# A nanobody against a Streptomyces phospholipase/carboxylesterase/thioesterase domain-containing protein

The target is a phospholipase/carboxylesterase/thioesterase domain-containing protein from Streptomyces.

Target sequence: MELEVEVVDPPGRPYATVIWLHGMGQDSGALVPVAEQSGLTSPDAGVRHVFPRAPRQSPGLAGGVPARAWFRQRVFALKHADLPTLLATERALHELLLAESALTGSKRVLLAGFSQGASMALITALRHPERLGGLILYDAFLTGELPLADTRSPANADLPVWIGQGRFDWIVPLAVGESVRDLLNSWEQPLSWHVYYDYPNNHEPFSGAAADLRAFFDEVAPGAGGPE

Starting nanobody: QWQLVESGGGLVQAGGSLRLSCTASGFTVSSNNMGWYRQTAGNEREWVAFINFAGSTYYADSVKGRFTISRDNAKNTVYLQMNSLKPEDTAVYYCAAQRARLTVSSERERYWGQGTPVTVSS

Computed backbone of the complex, before any changes:
Amino acid sequence: MELEVEVVDPPGRPYATVIWLHGMGQDSGALVPVAEQSGLTSPDAGVRHVFPRAPRQSPGLAGGVPARAWFRQRVFALKHADLPTLLATERALHELLLAESALTGSKRVLLAGFSQGASMALITALRHPERLGGLILYDAFLTGELPLADTRSPANADLPVWIGQGRFDWIVPLAVGESVRDLLNSWEQPLSWHVYYDYPNNHEPFSGAAADLRAFFDEVAPGAGGPE
Amino acid sequence: QWQLVESGGGLVQAGGSLRLSCTASGFTVSSNNMGWYRQTAGNEREWVAFINFAGSTYYADSVKGRFTISRDNAKNTVYLQMNSLKPEDTAVYYCAAQRARLTVSSERERYWGQGTPVTVSS
Repeated sequence: MELEVEVVDPPGRPYATVIWLHGMGQDSGALVPVAEQSGLTSPDAGVRHVFPRAPRQSPGLAGGVPARAWFRQRVFALKHADLPTLLATERALHELLLAESALTGSKRVLLAGFSQGASMALITALRHPERLGGLILYDAFLTGELPLADTRSPANADLPVWIGQGRFDWIVPLAVGESVRDLLNSWEQPLSWHVYYDYPNNHEPFSGAAADLRAFFDEVAPGAGGPE
Repeated sequence: QWQLVESGGGLVQAGGSLRLSCTASGFTVSSNNMGWYRQTAGNEREWVAFINFAGSTYYADSVKGRFTISRDNAKNTVYLQMNSLKPEDTAVYYCAAQRARLTVSSERERYWGQGTPVTVSS
């Protein structure tokens, strides 16, 4: 399968790329405001932004209504992903990462995700055969269907990871985000962990995180704002 | 076939205003990334203003506060409102488009109009 993407390029040759994976039920444009609020979409930042669109998944998940999702999930069961659809999406994302790496070099490609998109970003980045620039997760969770610990690629063992968590997100509660943090810490993955109080009760991705995201990007992709 | 036609250029006194128009055919301006560039003789094209597929606008420092990019989806047209013009704004102005919606294997290219000359006299 080949993913459809929406793209914003800088006016010149891109210095770095960020790929943004939206949440279940969202569309490719959902994370555009996040990229904008972080200042990364300014043309003089020299950053290419790629917003893949998750495929519509067959009914039978959340009440049988087709929704855009990176993988099928049983109703409200964050740990129970449909492995065949997850692996199909992962294969497509590896192809996308390879294509984007050919443009800017793999160490200048970052993968970002919200909710189900964060789960998919985590799996894909840690299993990717080339060293990426960074991994950005917001309201992330682990699925139990894939043995991530045993299938991680050594290429990204030192990949910097930024995790943001909404304090009051009842869909992905704080304890779920803490489980992701604790697992990555147990592997000694380079990690920063942030809790945000600004946005209870909704799916507002990366609420309150704009400055912290920009700082993380500048740390892992130095020179993005350098001389043109 | 993606096509862009600029209009609205001309001669204007310093401090004056012009509005450039760029009418698109073969695609929808509101679904794509659109921009204005300018070029003086012997130099490379430089970007001036940009509006992305989500509607967000950006400006080069040299024009910020003086120029405004906008679009009219019903007319499939992008505008550049140029106020407080200076002699250094003299250039050929080009409208540009880039596909916002792609697949992994899609070629990336920028489409250009033929340009509209702007001269700002002292």

Nothing here has been measured; every structure and every effect on binding is a prediction.

## CDR2 beside the target's Glu36

The first variant carries Ser56Arg, and predicted binding to the target is diminished. In the starting design, Ser56 of CDR2 hydrogen-bonds to Glu36 on a target helix. Arginine might seem a natural partner for that carboxylate, but the variant cannot be placed on the target with confidence. Perhaps the spacing suits a short hydroxyl and leaves no room for a long side chain. The starting sequence remains the working design.

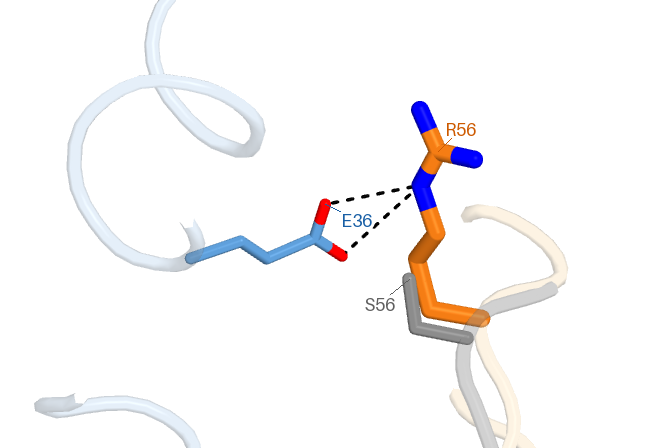
Ser56Arg beside the target's Glu36, with the old side chain in gray, the new one in orange and the target residue in blue. The close-ups each come from a single predicted structure, whose polar contacts are dashed; a bond that most other predictions lack is treated as absent in the text.

## CDR3 along the target's N-terminal strand and loops

The variant with Ala100Gly, Ser105Asp and Arg108Tyr is one to drop, as it is predicted to bind far worse. In the working design, Ala100 makes a main-chain hydrogen bond with target Val7, Ser105 hydrogen-bonds to target Glu2, and Arg108 forms a salt bridge with target Asp9. The variant gives no reliable complex, and each change is a suspect. Glycine could loosen the paired backbone, aspartate could repel Glu2, and tyrosine cannot supply the charge that Asp9 pairs with.

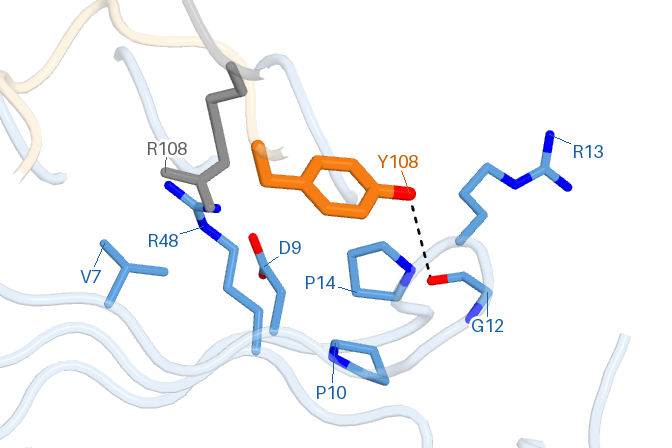
Arg108Tyr among target residues including Asp9, Pro10, Pro14 and Arg48.

For Thr103Tyr, the direction of predicted binding is upward, and this becomes the working design. Threonine lies against target Glu2, whereas tyrosine also reaches Glu4 on the strand. The ring probably helps by covering the aliphatic stems of these glutamates. The gain comes despite the loss of hydrogen bonds from binder Asn52 to target Glu36 and from the binder's Val104 backbone to Glu2.

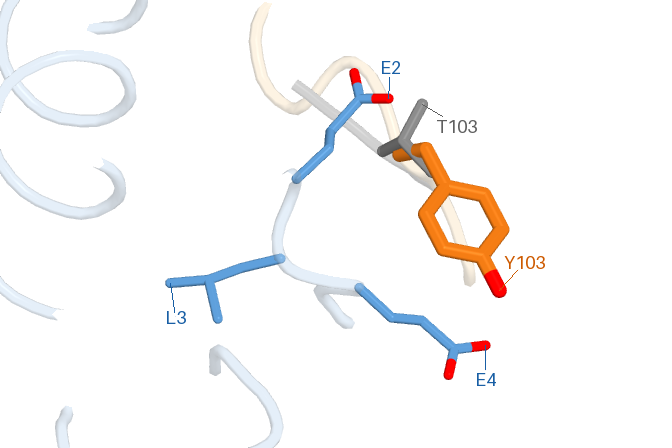
Thr103Tyr with the target's Glu2, Leu3 and Glu4.

With Ala100Ser and Arg101Phe, modelled binding is greatly diminished, and neither change is kept. In the working design, Arg101 now lies across target Glu4 and Glu6 and forms salt bridges with both, although the target's own Arg53 is close by. Phenylalanine cannot make those charge pairs, and serine adds a hydroxyl where the binder's backbone meets target Val7. Without a trustworthy model of the complex, both explanations remain conjecture.

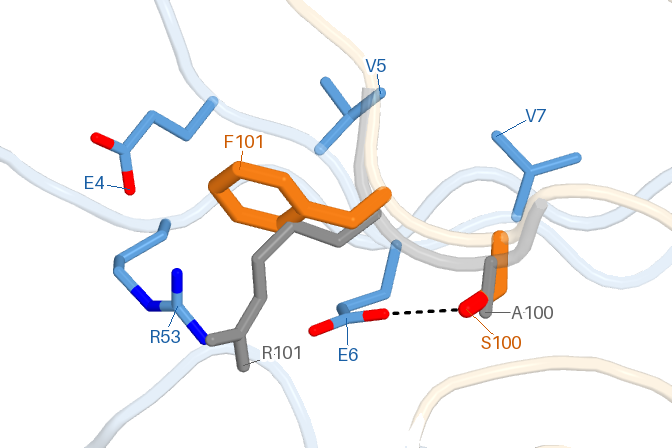
Arg101Phe and Ala100Ser beside the target's Glu4 to Val7 and Arg53.

The Arg101Trp variant is dropped, since it is expected to bind far worse. Its placement is again uncertain, but this time a single change is responsible. Tryptophan offers plenty of surface yet no charge for target Glu4 and Glu6, which suggests that a flexible cation suits this acidic face better than a bulky ring does.

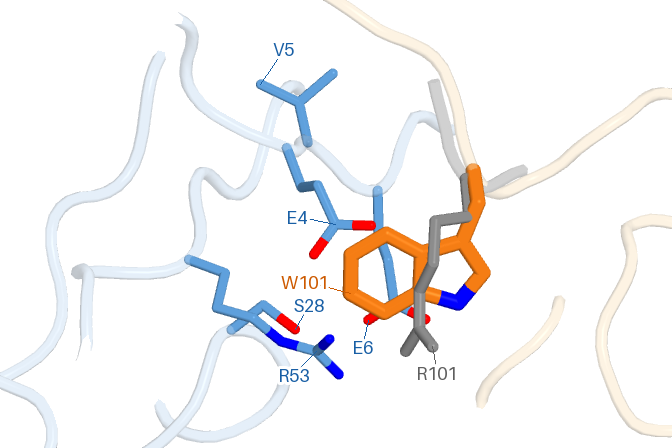
Arg101Trp with target residues including Glu4, Glu6 and Arg53.

For Ala100Arg, computed binding points steeply downward, so alanine stays. Its contact with target Val7 is between backbones, which arginine could in principle preserve, yet no convincing complex emerges. The likely difficulty is that close main-chain pairing leaves little space for a large side chain, however attractive the nearby acids look.

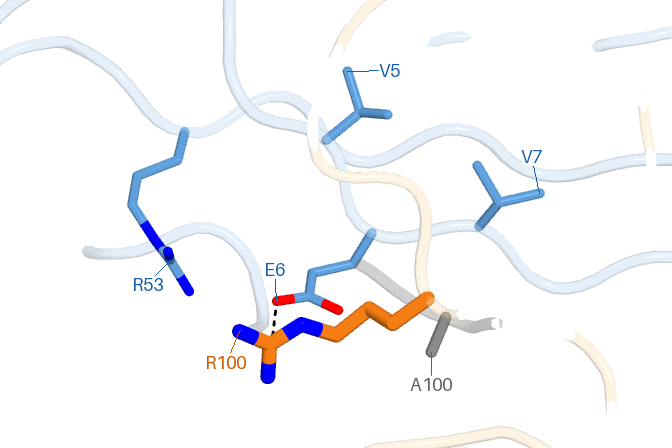
Ala100Arg with the target's Val5, Glu6, Val7 and Arg53.

Combining Glu107Ser, Arg108His and Arg110Lys leaves predicted binding diminished, and the working design stands. Position 107 has no lasting contact with the target before or after. Arg108 pairs with target Asp9 and leans on Pro14 and Leu103, while histidine keeps only Leu103. Arg110 rests on target Pro11 and hydrogen-bonds to the backbone of Pro10 and Pro11, while lysine merely grazes Pro11. The missing salt bridge is a plausible cause, though this variant does not isolate it.

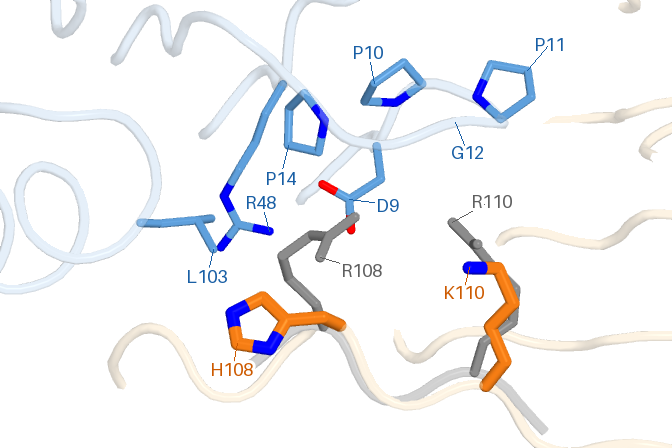
Arg108His and Arg110Lys with target residues including Asp9, Pro10, Pro11, Pro14 and Leu103.

The variant with Gln98Arg, Tyr103His and Ser106Phe is set aside, being predicted to bind worse. Arg98 turns glutamine's hydrogen bond with target Asp9 into a salt bridge, and Phe106 meets target Ala99 where serine met Leu103. His103, however, only brushes the target from Glu2 to Glu4. Losing the tyrosine's coverage may outweigh the new charge pair, although either of the other changes could carry its own cost.

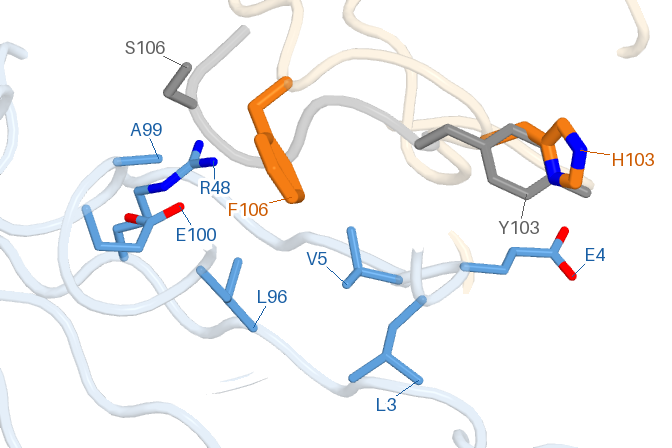
Ser106Phe and Tyr103His with target residues including Leu3, Glu4, Leu96 and Ala99.

## CDR2 and CDR3 on either side of the strand

For Asn52Tyr, Ala54Phe and Leu102Tyr together, predicted binding moves upward, and all three enter the working design. Tyr52 keeps asparagine's contact with target Val8 and extends to Thr41, hydrogen-bonding to its backbone. Ala54 touched only target Val32, whereas Phe54 spans Val8, Val32 and Glu36, linking strand and helix. In CDR3, Tyr102 retains the main-chain bond with target Val5 and now lies against that residue as well as Val7.

Elsewhere, binder Arg108 settles against target Asp9 and gains a hydrogen bond to the Pro10 backbone, while binder Gln98 loses its hydrogen bond to Asp9. Better burial of the target's valines is a reasonable explanation for the gain, but no single ring can take the credit.

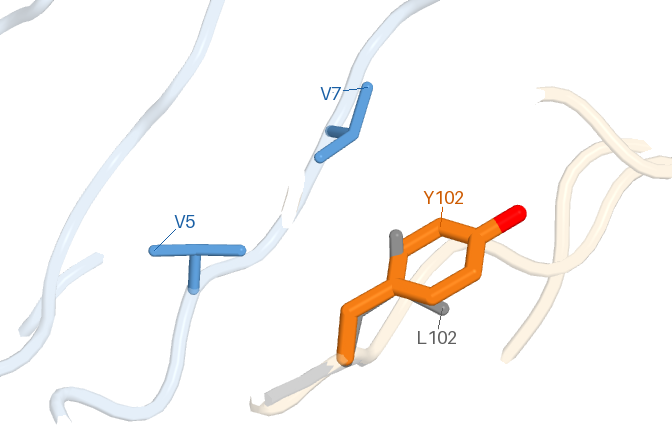
Leu102Tyr beside the target's Val5 and Val7.

With Ser105Leu and Arg110Glu, modelled binding is enhanced, and both are carried forward. By this stage, Ser105 hydrogen-bonds to target Glu100 and, through its backbone, to target Arg48, while Arg110 bonds to the backbone of target Pro11. Neither replacement holds a steady contact, so the contacts do not explain the improvement. It does suggest that those particular hydrogen bonds are dispensable.

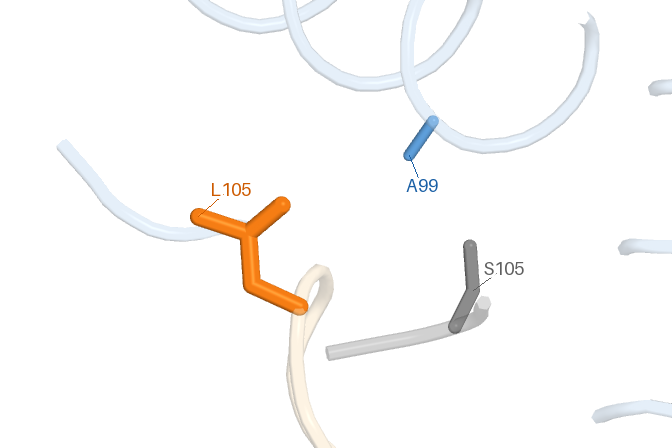
Ser105Leu near the target's Ala99, with the old binder superposed on the new pose.

## The target's Thr41 to Pro43 segment and the neighbouring strand

The Tyr58Gln variant is discarded, with binding predicted to be far worse. Tyr58 in CDR2 lies along target Thr41, Ser42 and Pro43 and hydrogen-bonds to Thr41. Glutamine retains only the Pro43 contact. The effects spread: binder Tyr52 no longer rests against Thr41, Tyr102 loses a hydrogen bond it had acquired to target Arg48, and Tyr103 leaves target Glu2. A new contact between Leu105 and target Ala99 does not compensate. The broad, rigid ring seems to help seat the whole binder in a way that a flexible amide cannot.

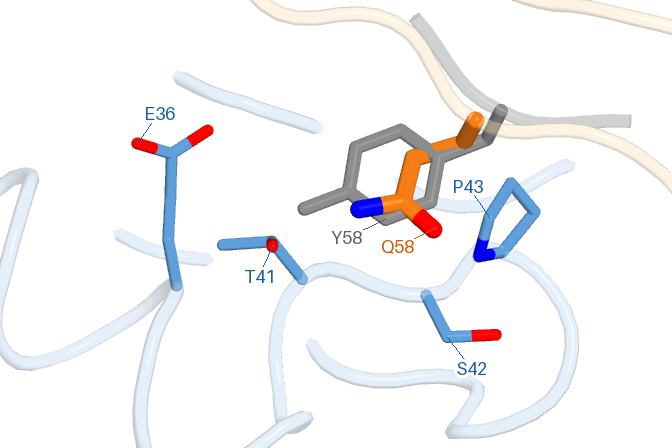
Tyr58Gln with the target's Glu36, Thr41, Ser42 and Pro43.

For Phe53Leu, Tyr102Trp and Val104Pro, expected binding heads sharply downward, and none is retained. Phe53 covers target Glu6 and Val8, but leucine only skims Glu6 and Val7. Trp102 touches target Val7 and Arg48, yet lacks both the main-chain bond to Val5 and the hydrogen bond to Arg48. Pro104 still meets target Leu96 but loses valine's main-chain bond with Leu3, consistent with proline having no amide hydrogen.

Binder Phe54 also trades target Glu36 for Glu6 and Gly29, and Phe50 loses target Pro43. CDR3 appears partly unzipped from the strand, though the cost cannot be divided among the changes.

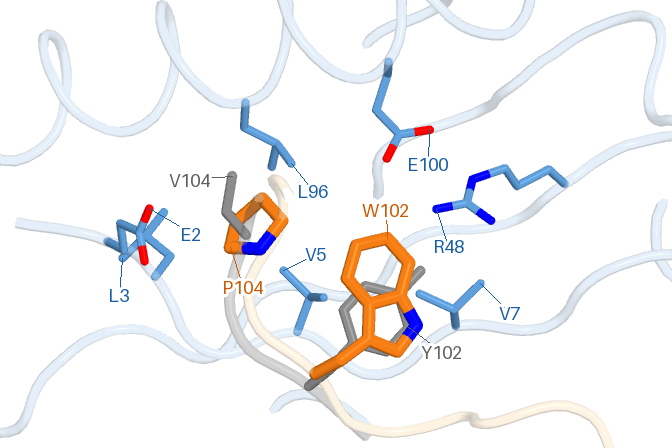
Tyr102Trp and Val104Pro with target residues including Leu3, Val5, Val7, Arg48 and Leu96.

With Arg101Phe on its own, computed binding is diminished, and arginine stays. In the working design Arg101 lies against target Glu6 and forms a salt bridge with it, whereas phenylalanine rests on Glu4. Further along CDR3, Tyr102 loses its hydrogen bond to target Arg48, Tyr103 its contact with Glu2, and Val104 its backbone pairing with Leu3, although Leu105 picks up target Leu96. Taken with the tryptophan result, this suggests that the charge pair helps hold the loop in place.

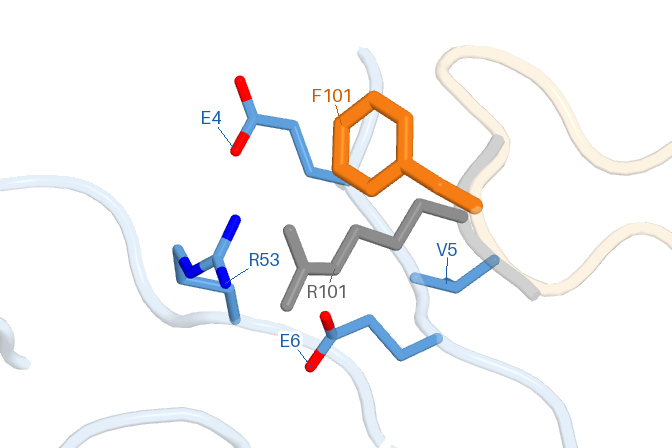
Arg101Phe with the target's Glu4, Val5, Glu6 and Arg53.

The variant with Phe50Ile and Tyr52Val is dropped, as it is predicted to bind far worse. Ile50 still touches target Pro11 and Pro43, as phenylalanine did. Val52 keeps target Val8 but loses Thr41, including the hydrogen bond to its backbone. The same CDR3 contacts with target Arg48, Glu2 and Leu3 disappear again, while binder Leu105 gains target Leu96 and Ala99. The shorter reach at 52 is the more visible defect, but a contribution from position 50 cannot be excluded.

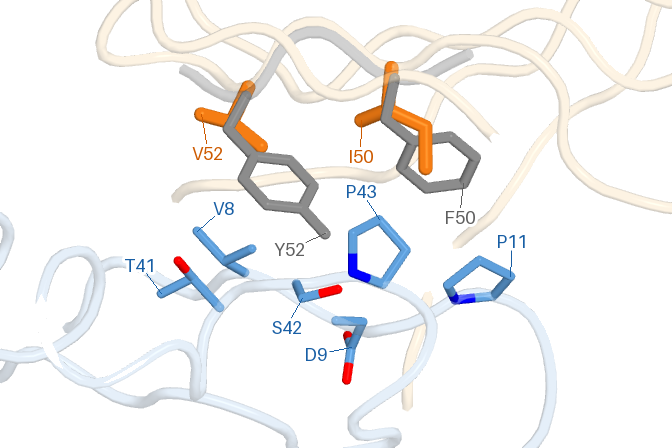
Tyr52Val and Phe50Ile with target residues including Val8, Pro11, Thr41 and Pro43.

## The whole interface

The best design carries Asn52Tyr, Ala54Phe, Leu102Tyr, Thr103Tyr, Ser105Leu and Arg110Glu. It is predicted to bind far better than the starting nanobody, and its interface is modelled with confidence.

Final sequence: QWQLVESGGGLVQAGGSLRLSCTASGFTVSSNNMGWYRQTAGNEREWVAFIYFFGSTYYADSVKGRFTISRDNAKNTVYLQMNSLKPEDTAVYYCAAQRARYYVLSEREEYWGQGTPVTVSS

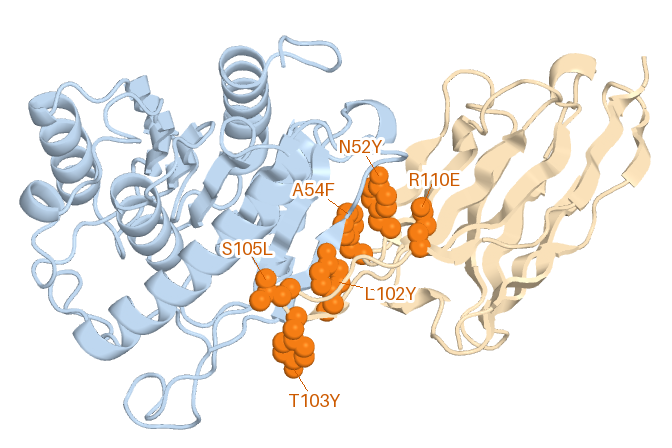
The final complex, with the target in pale blue, the binder in pale orange and the side chains that differ from the start as orange spheres.

The predictions favor a CDR3 that runs along the target's N-terminal strand, pairing the backbones of binder residues 100, 102 and 104 with target Val7, Val5 and Leu3. They favor a small alanine at 100, tyrosines at 102 and 103, and valine at 104. Arginine is preferred at 101, opposite target Glu6, and probably at 108, opposite Asp9.

In CDR2, they favor aromatic side chains at 50, 52, 53, 54 and 58, spread over the target's Val8, Pro11, Val32 and Thr41 to Pro43. Tyrosines at 52 and 58 add hydrogen bonds to Thr41, and a short serine at 56 suits target Glu36. Single changes support the preferences at binder positions 56, 58, 100, 101 and 103, while the rest are inferred from combined changes. Positions 105 and 110 appear to need no steady contact.

The predictions argue against putting arginine at 56 or 100 just because an acid is near, exchanging the charge at 101 for a ring, shrinking the CDR2 aromatics, or disturbing the main-chain pairing of CDR3.